Designing a minibinder against pyrroline-5-carboxylate reductase

A phenylalanine on a beta strand sits at the heart of this site on pyrroline-5-carboxylate reductase from Rhodobacterales, with helices and loops around it.

Target sequence: MIDQSDVIFLGLMAEGAGQALQQLRFREGQQVVSFMAGMGLEDLTDLVRPAAAQAVMMPFPGIAQGGSPIMALGDIALLSAIFEPQNRIFPLSDQAELEAYLAAQAVLSPVARLIADAASWLAPQVDDPQAAEAFLRMLVSTSLEASSPETLIEALNTPGGYNQRLRLHMEGCGLRSDLESGLSSLHPGH

Starting binder, 63 residues: MEIELEETEDTVVLRAPAKPPKRRMAIFFEVDGKLYVVEINGKDDDDDDEDYFEFYLPLSLLI

In silico complex, binder last:
């Protein structure tokens, strides 16, 4: 199977990849695509010779539904032929940029937590808690799809309005500095 | 090593552009310390009239 394949995707733990790859025999003309964020293309090239280390890509869970971002470093044309137009490739310049994106994408989880907690606060106050959660998810997702975050914040900045008051409350509690600290801890290599 | 996987809660299926490339693809991946090899898109490089190919991604590889 591996020796008969032209494109090989690797989904290994980076720290064990060298040992695992010794169990494979690559042939010239094979193209390798890695999901391993912890291993750059230069290091991968030595491990997969004589195959070519063509790209690193990082998919997200929404890739099956389509409309999902994909981070990619290396041969974008190969990946585009496989994954677009169903999904969108965001080409990256180098390993350092890939690692920065990996830290920043983690913002998804605390955003999801924030929406979940707002839905939980709302649930005992409504007849249909499932509809209330769906409303909040839809409100956030469609608004951010339609506008950049700064444009959306300004549009929701009516003096004394509910959006302004809640945002300023969270900021006053240290939201920005806590987020920056957390992101920096995920990306210590500077 | 060759293991056939079907769509389950542990995998996802991606439908790609209509005439998939005439290339054989495989994924070599690790789940809970075990190594697996799976043929991707389920087709040899035959030039048939398929409008898409299926691309299996183990959930352990998704961020």

The binder's second strand pairs with the target strand carrying V7, F9 and G11, while its tail lies along target M58 to P61. All structures and binding outcomes here are computed, not measured. Each variant is compared with the reference, the best design so far, and every mutation is in the binder.

Variant 1. Q: Suppose E to P at position 7 and I to L at position 27 are introduced. What happens to binding? A: It is predicted to improve, and this becomes the reference. On the binder's second strand, L27 keeps isoleucine's contact with target F9 and adds F35. Branching farther from the backbone may help it reach both rings. Loop position 7 stays clear of the target, but its contribution cannot be separated.

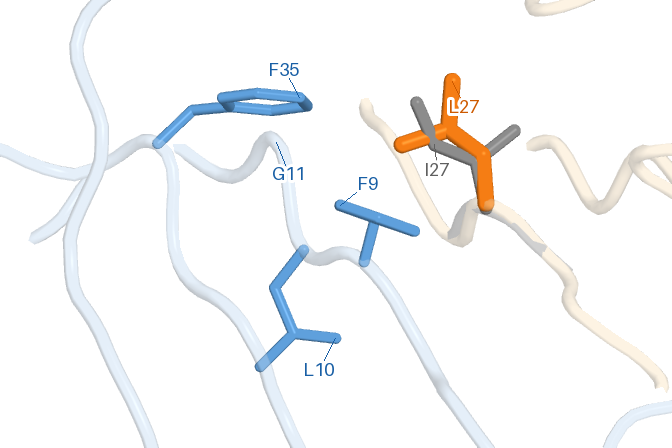
I to L at position 27 near target F9 and F35, with the old side chain gray, the new one orange and target residues blue. The close-ups each come from a single predicted structure, whose polar contacts are dashed; the text follows the consensus of the predictions, so the two can differ.

Variant 2. Q: What would you expect from P to K at position 17 with I to P at position 63? A: Expect roughly unchanged binding, so the reference stays. On the binder's first strand, P17 rests against target Q86; K17 adds contacts with Q65 and G66 and backbone hydrogen bonds to I63 and N87. At the binder's tip, P63 gains target L102 but loses a backbone bond to P59. Gains and losses may cancel.

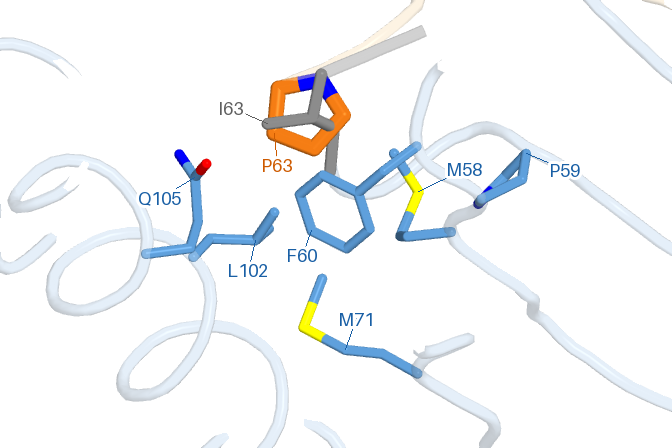
I to P at position 63, near target M58, F60, L102 and Q105.

Variant 3. Q: Is binding preserved, improved or reduced following V to L at position 12 and L to G at position 57? A: Reduced, by prediction. Binder L57, on the fourth strand, covers target F35 and P59, and glycine has no side chain to replace it. Position 12 merely grazes the target either way, so the lost hydrophobic cover is the likelier cause.

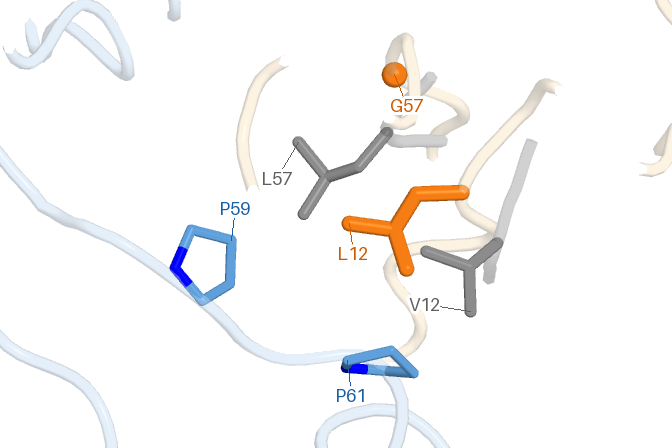
V to L at position 12 and L to G at position 57 near target P59 and P61, with the old binder laid onto the new pose.

Variant 4. Q: Suppose the binder takes A to P at position 18, L to F at position 27 and V to E at position 38. What happens? A: Binding probably weakens. Binder F27 keeps target F9 but loses F35, suggesting that leucine fits better. Positions 18 and 38 have little or no target contact, though proline or a new charge could disturb the binder's own strands.

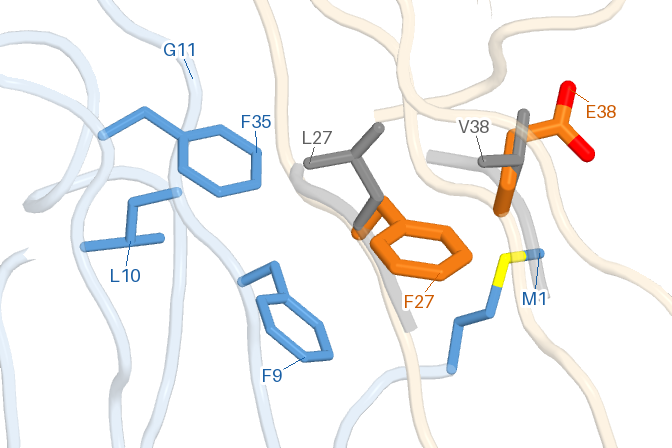
L to F at position 27 and V to E at position 38, with target M1, F9 and F35.

Variant 5. Q: What would you expect from A to N at position 26 with I to Y at position 40? A: Expect far weaker binding, with no reliable placement of the binder. Its A26 pairs with the backbone of target V7 and F9, while its I40 only brushes F9. Larger, more polar side chains may crowd this pairing, but either mutation could be responsible.

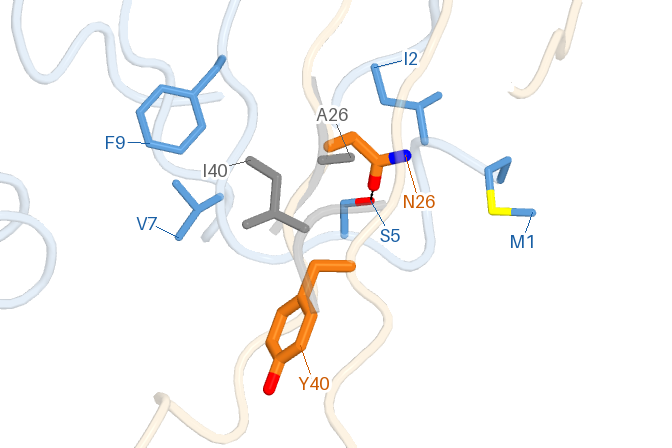
A to N at position 26 and I to Y at position 40, near target I2, V7 and F9.

Variant 6. Q: Is binding preserved, improved or reduced following P to K at position 17, L to F at position 61 and L to V at position 62? A: Preserved, in the model. Binder K17 again bonds to target I63 and N87. In the tail, F61 extends leucine's contact with target G11 to L12 and F35, while V62 keeps target P61 and trades P59 for F60. These hydrophobic swaps seem tolerated, but the reference stays.

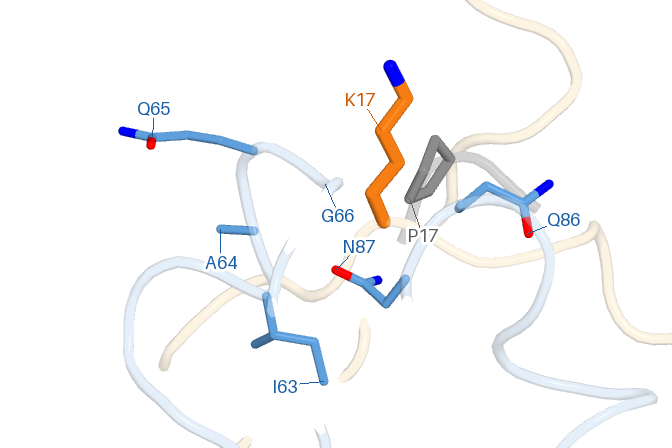
P to K at position 17 near target I63, Q86 and N87, with the old binder laid onto the new pose.

Variant 7. Q: Suppose P to K at position 17 is introduced alone. What happens to binding? A: Probably little change. Lysine supplies the backbone NH that proline lacks and bonds to target I63 and N87, yet brings no predicted gain. Perhaps the new bonds only replace ones made with water.

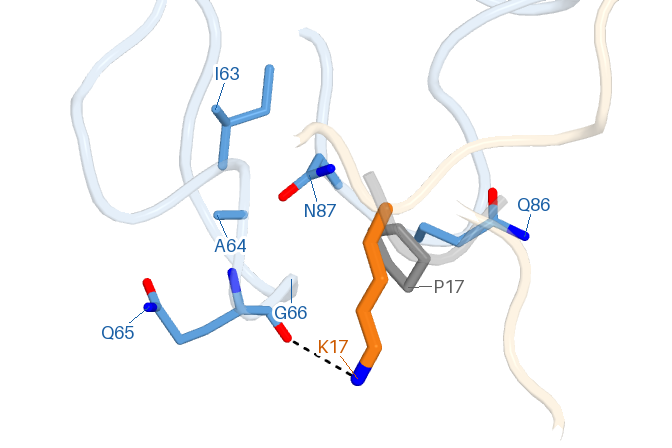
P to K at position 17 near target I63, Q65 and N87, with the old binder laid onto the new pose.

Variant 8. Q: What would you expect from P to K at position 17 with L to F at position 61? A: Expect about the same binding. Binder K17 repeats its contacts, and F61 leans on target F35 in place of G11. Since lysine alone is neutral, phenylalanine appears to be an even trade.

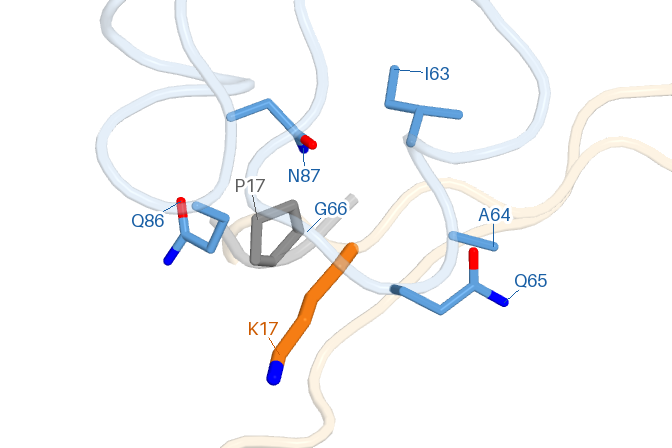
P to K at position 17 near target G66, Q86 and N87, with the old binder laid onto the new pose.

Variant 9. Q: Is binding preserved, improved or reduced following K to I at position 22? A: Improved, by prediction, making this the reference. The lysine, in the loop before the binder's second strand, has no lasting target contact. Isoleucine settles against target V7 and I82, and neighboring binder R23 gains a backbone bond to target D6. A nonpolar side chain plausibly suits this greasy patch and steadies the end of the pairing.

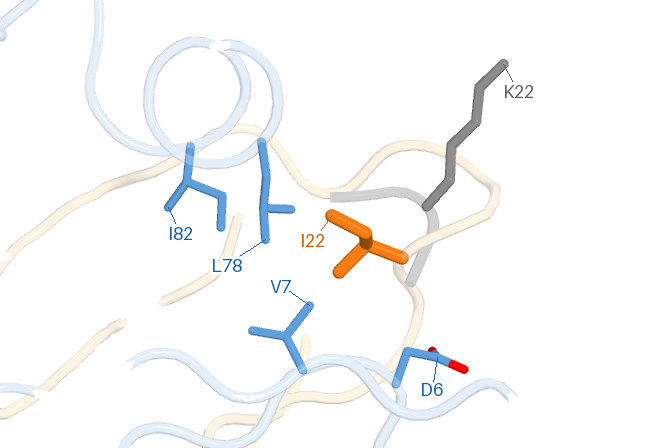
K to I at position 22, near target D6, V7 and I82.

Variant 10. Q: Suppose the binder takes V to R at position 12, L to Y at position 61 and L to F at position 62. What happens? A: Binding likely weakens sharply. Binder R12 gives up valine's contact with target A64. Y61 bonds to the backbone of target G11 but loses F35, and F62 adds target I63 to its contacts with P59 through P61. The binder's last residue loses its backbone bond to target P59. Added bulk may displace the tail, though no single mutation can be blamed.

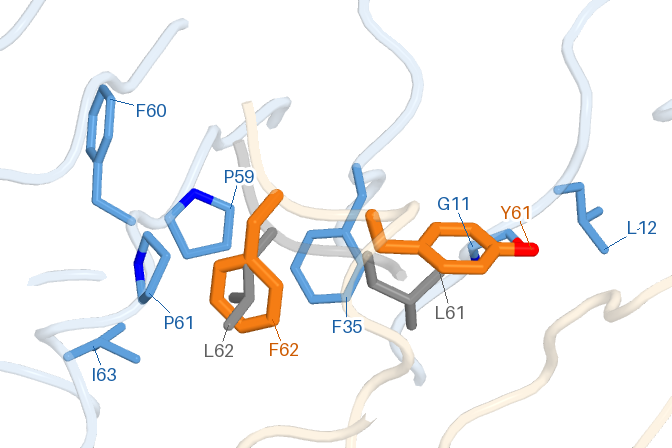
L to Y at position 61 and L to F at position 62, near target G11, F35 and P59 to P61.

Variant 11. Q: What would you expect from M to F at position 25, A to L at position 26 and E to S at position 30? A: Expect much weaker binding, with no dependable pose. All lie on the binder's pairing strand: M25 and A26 meet target V7 and F9, while E30 bonds to G11 and M13 and lies against L12. Crowding at one end or lost contact at the other could undo the pairing.

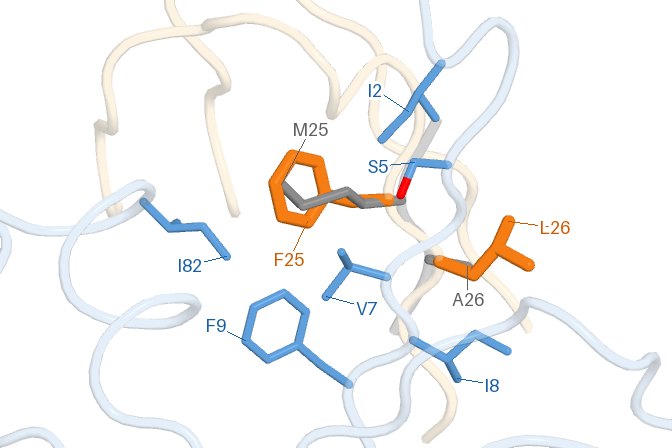
M to F at position 25 and A to L at position 26, near target V7, F9 and I82.

Variant 12. Q: Is binding preserved, improved or reduced following F to Y at position 55, L to S at position 61 and I to L at position 63? A: Greatly reduced, in the model. Binder Y55, on the fourth strand, keeps target F9 but loses F83. Small, polar S61 loses target F35 and hardly reaches G11. Binder L63 keeps target F60 but loses M58, Q105 and the bond to P59. Together they probably strip away too much hydrophobic contact.

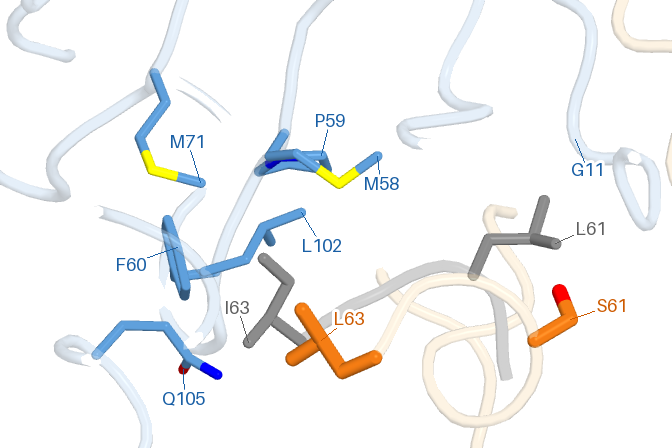
L to S at position 61 and I to L at position 63, near target G11, M58 and F60.

Variant 13. Q: Suppose F to L at position 28 is introduced. What happens to binding? A: It probably weakens. Binder F28 fills a pocket lined by target L10, L12, A20, L21 and L24. Leucine keeps the backbone bonds to target F9 and G11 but reaches only L10 and L24, apparently leaving the pocket underfilled.

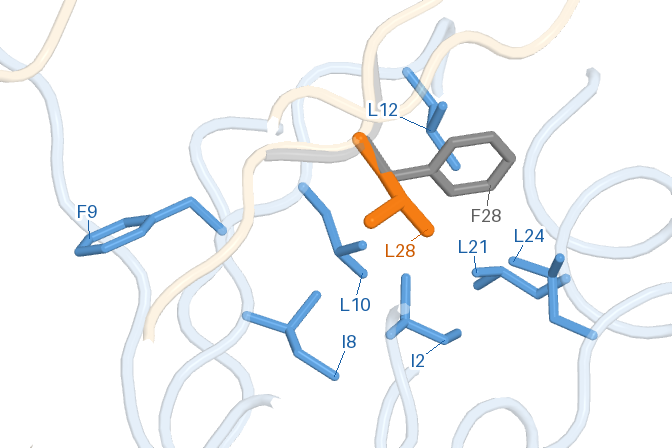
F to L at position 28, near target L10, L12, L21 and L24.

Variant 14. Q: What would you expect from R to H at position 24 with E to Y at position 30? A: Expect far weaker binding, and the model cannot dock the binder convincingly. These residues hold opposite ends of its pairing strand, R24 at target Q4, D6 and V7, and E30 at G11 through M13. Rings may fit poorly where flexible chains lie, though either change could be the cause.

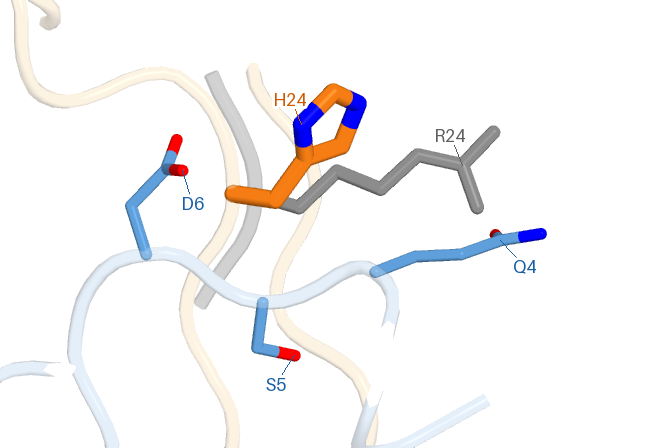
R to H at position 24, near target Q4, S5 and D6.

Variant 15. Q: Is binding preserved, improved or reduced following E to P at position 2, P to K at position 17 and I to P at position 63? A: Improved, by prediction, and this becomes the reference. Binder P17 only skims target A81 and I82, whereas K17 hydrogen-bonds to their backbones and that of E84. Binder P63 keeps target M58 and F60, gains L102, and loses Q105 and the P59 bond. The same pair is neutral in variant 2, so the difference may come from the binder's I22 or from P2, which makes no target contact.

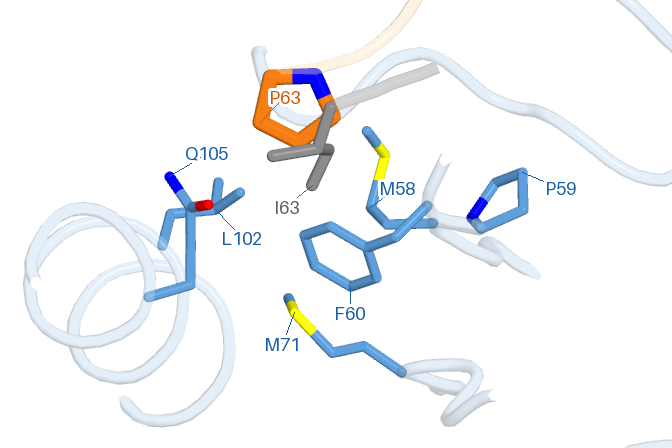
I to P at position 63, near target M58, F60 and L102.

Variant 16. Q: Suppose F to V at position 29 and V to S at position 38 are introduced. What happens? A: Binding probably weakens. Binder position 29 touches target G11 either way, and position 38 remains out of contact, so these contacts explain little. Smaller side chains may loosen the binder's own sheet; its F55 also loses target F35.

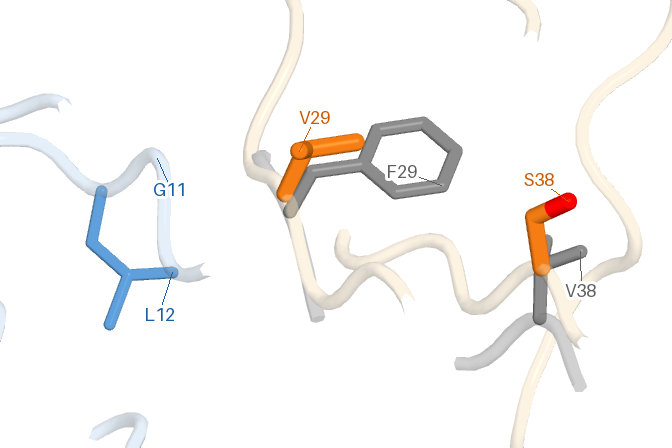
F to V at position 29 and V to S at position 38, with target G11 and L12.

Variant 17. Q: What would you expect from F to W at position 28? A: Expect much weaker binding. Tryptophan keeps the backbone bonds and target L10 and L24, but exchanges L12, A20 and L21 for I2 and I8. Binder contacts with target F9 and F35 thin out elsewhere. The larger ring probably cannot seat in the pocket as phenylalanine does.

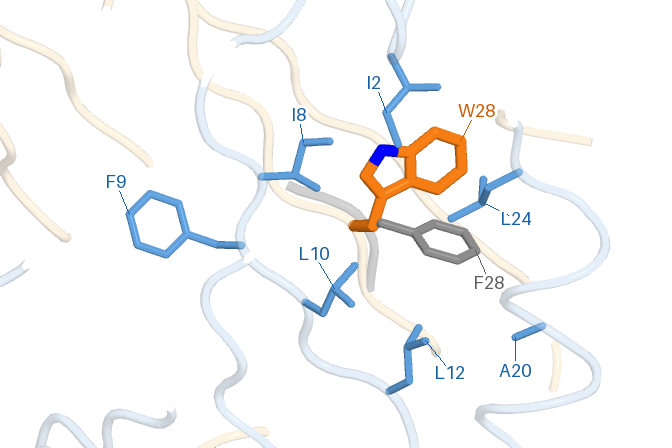
F to W at position 28, near target I2, I8, L10 and L24.

The best design is variant 15, which carries the mutations of variants 1 and 9 as well as its own. It is predicted to bind far better than the start, with a confidently modelled interface.

Final binder: MPIELEPTEDTVVLRAKAKPPIRRMALFFEVDGKLYVVEINGKDDDDDDEDYFEFYLPLSLLP

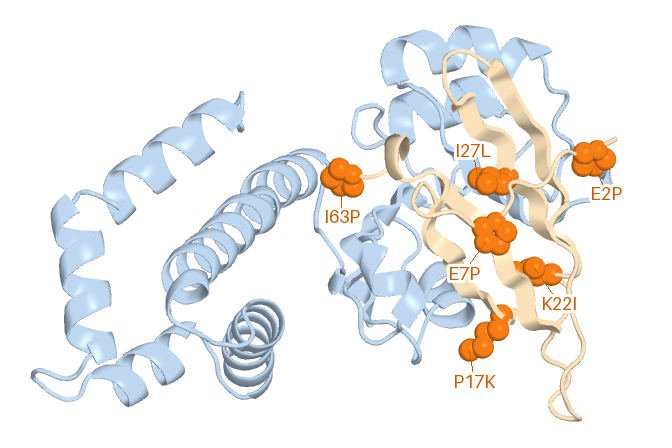
The final complex, with the target pale blue, the binder pale orange and side chains that differ from the start as orange spheres.

The predictions favor a binder strand, positions 24 to 30, paired with target D6 to G11. Position 28 does best with phenylalanine, as leucine seems too small and tryptophan too large. They also favor isoleucine at 22 beside target V7, leucine at 27 across target F9 and F35, and hydrophobic side chains at 55, 57 and 61 to 63 over target F9, F35 and M58 to P61. Extra hydrogen bonds from position 17 are not enough alone. On the less certain evidence of combined mutations, keep binder R24, F29, E30 and a small residue at 26, and avoid glycine at 57 or polar replacements in the tail.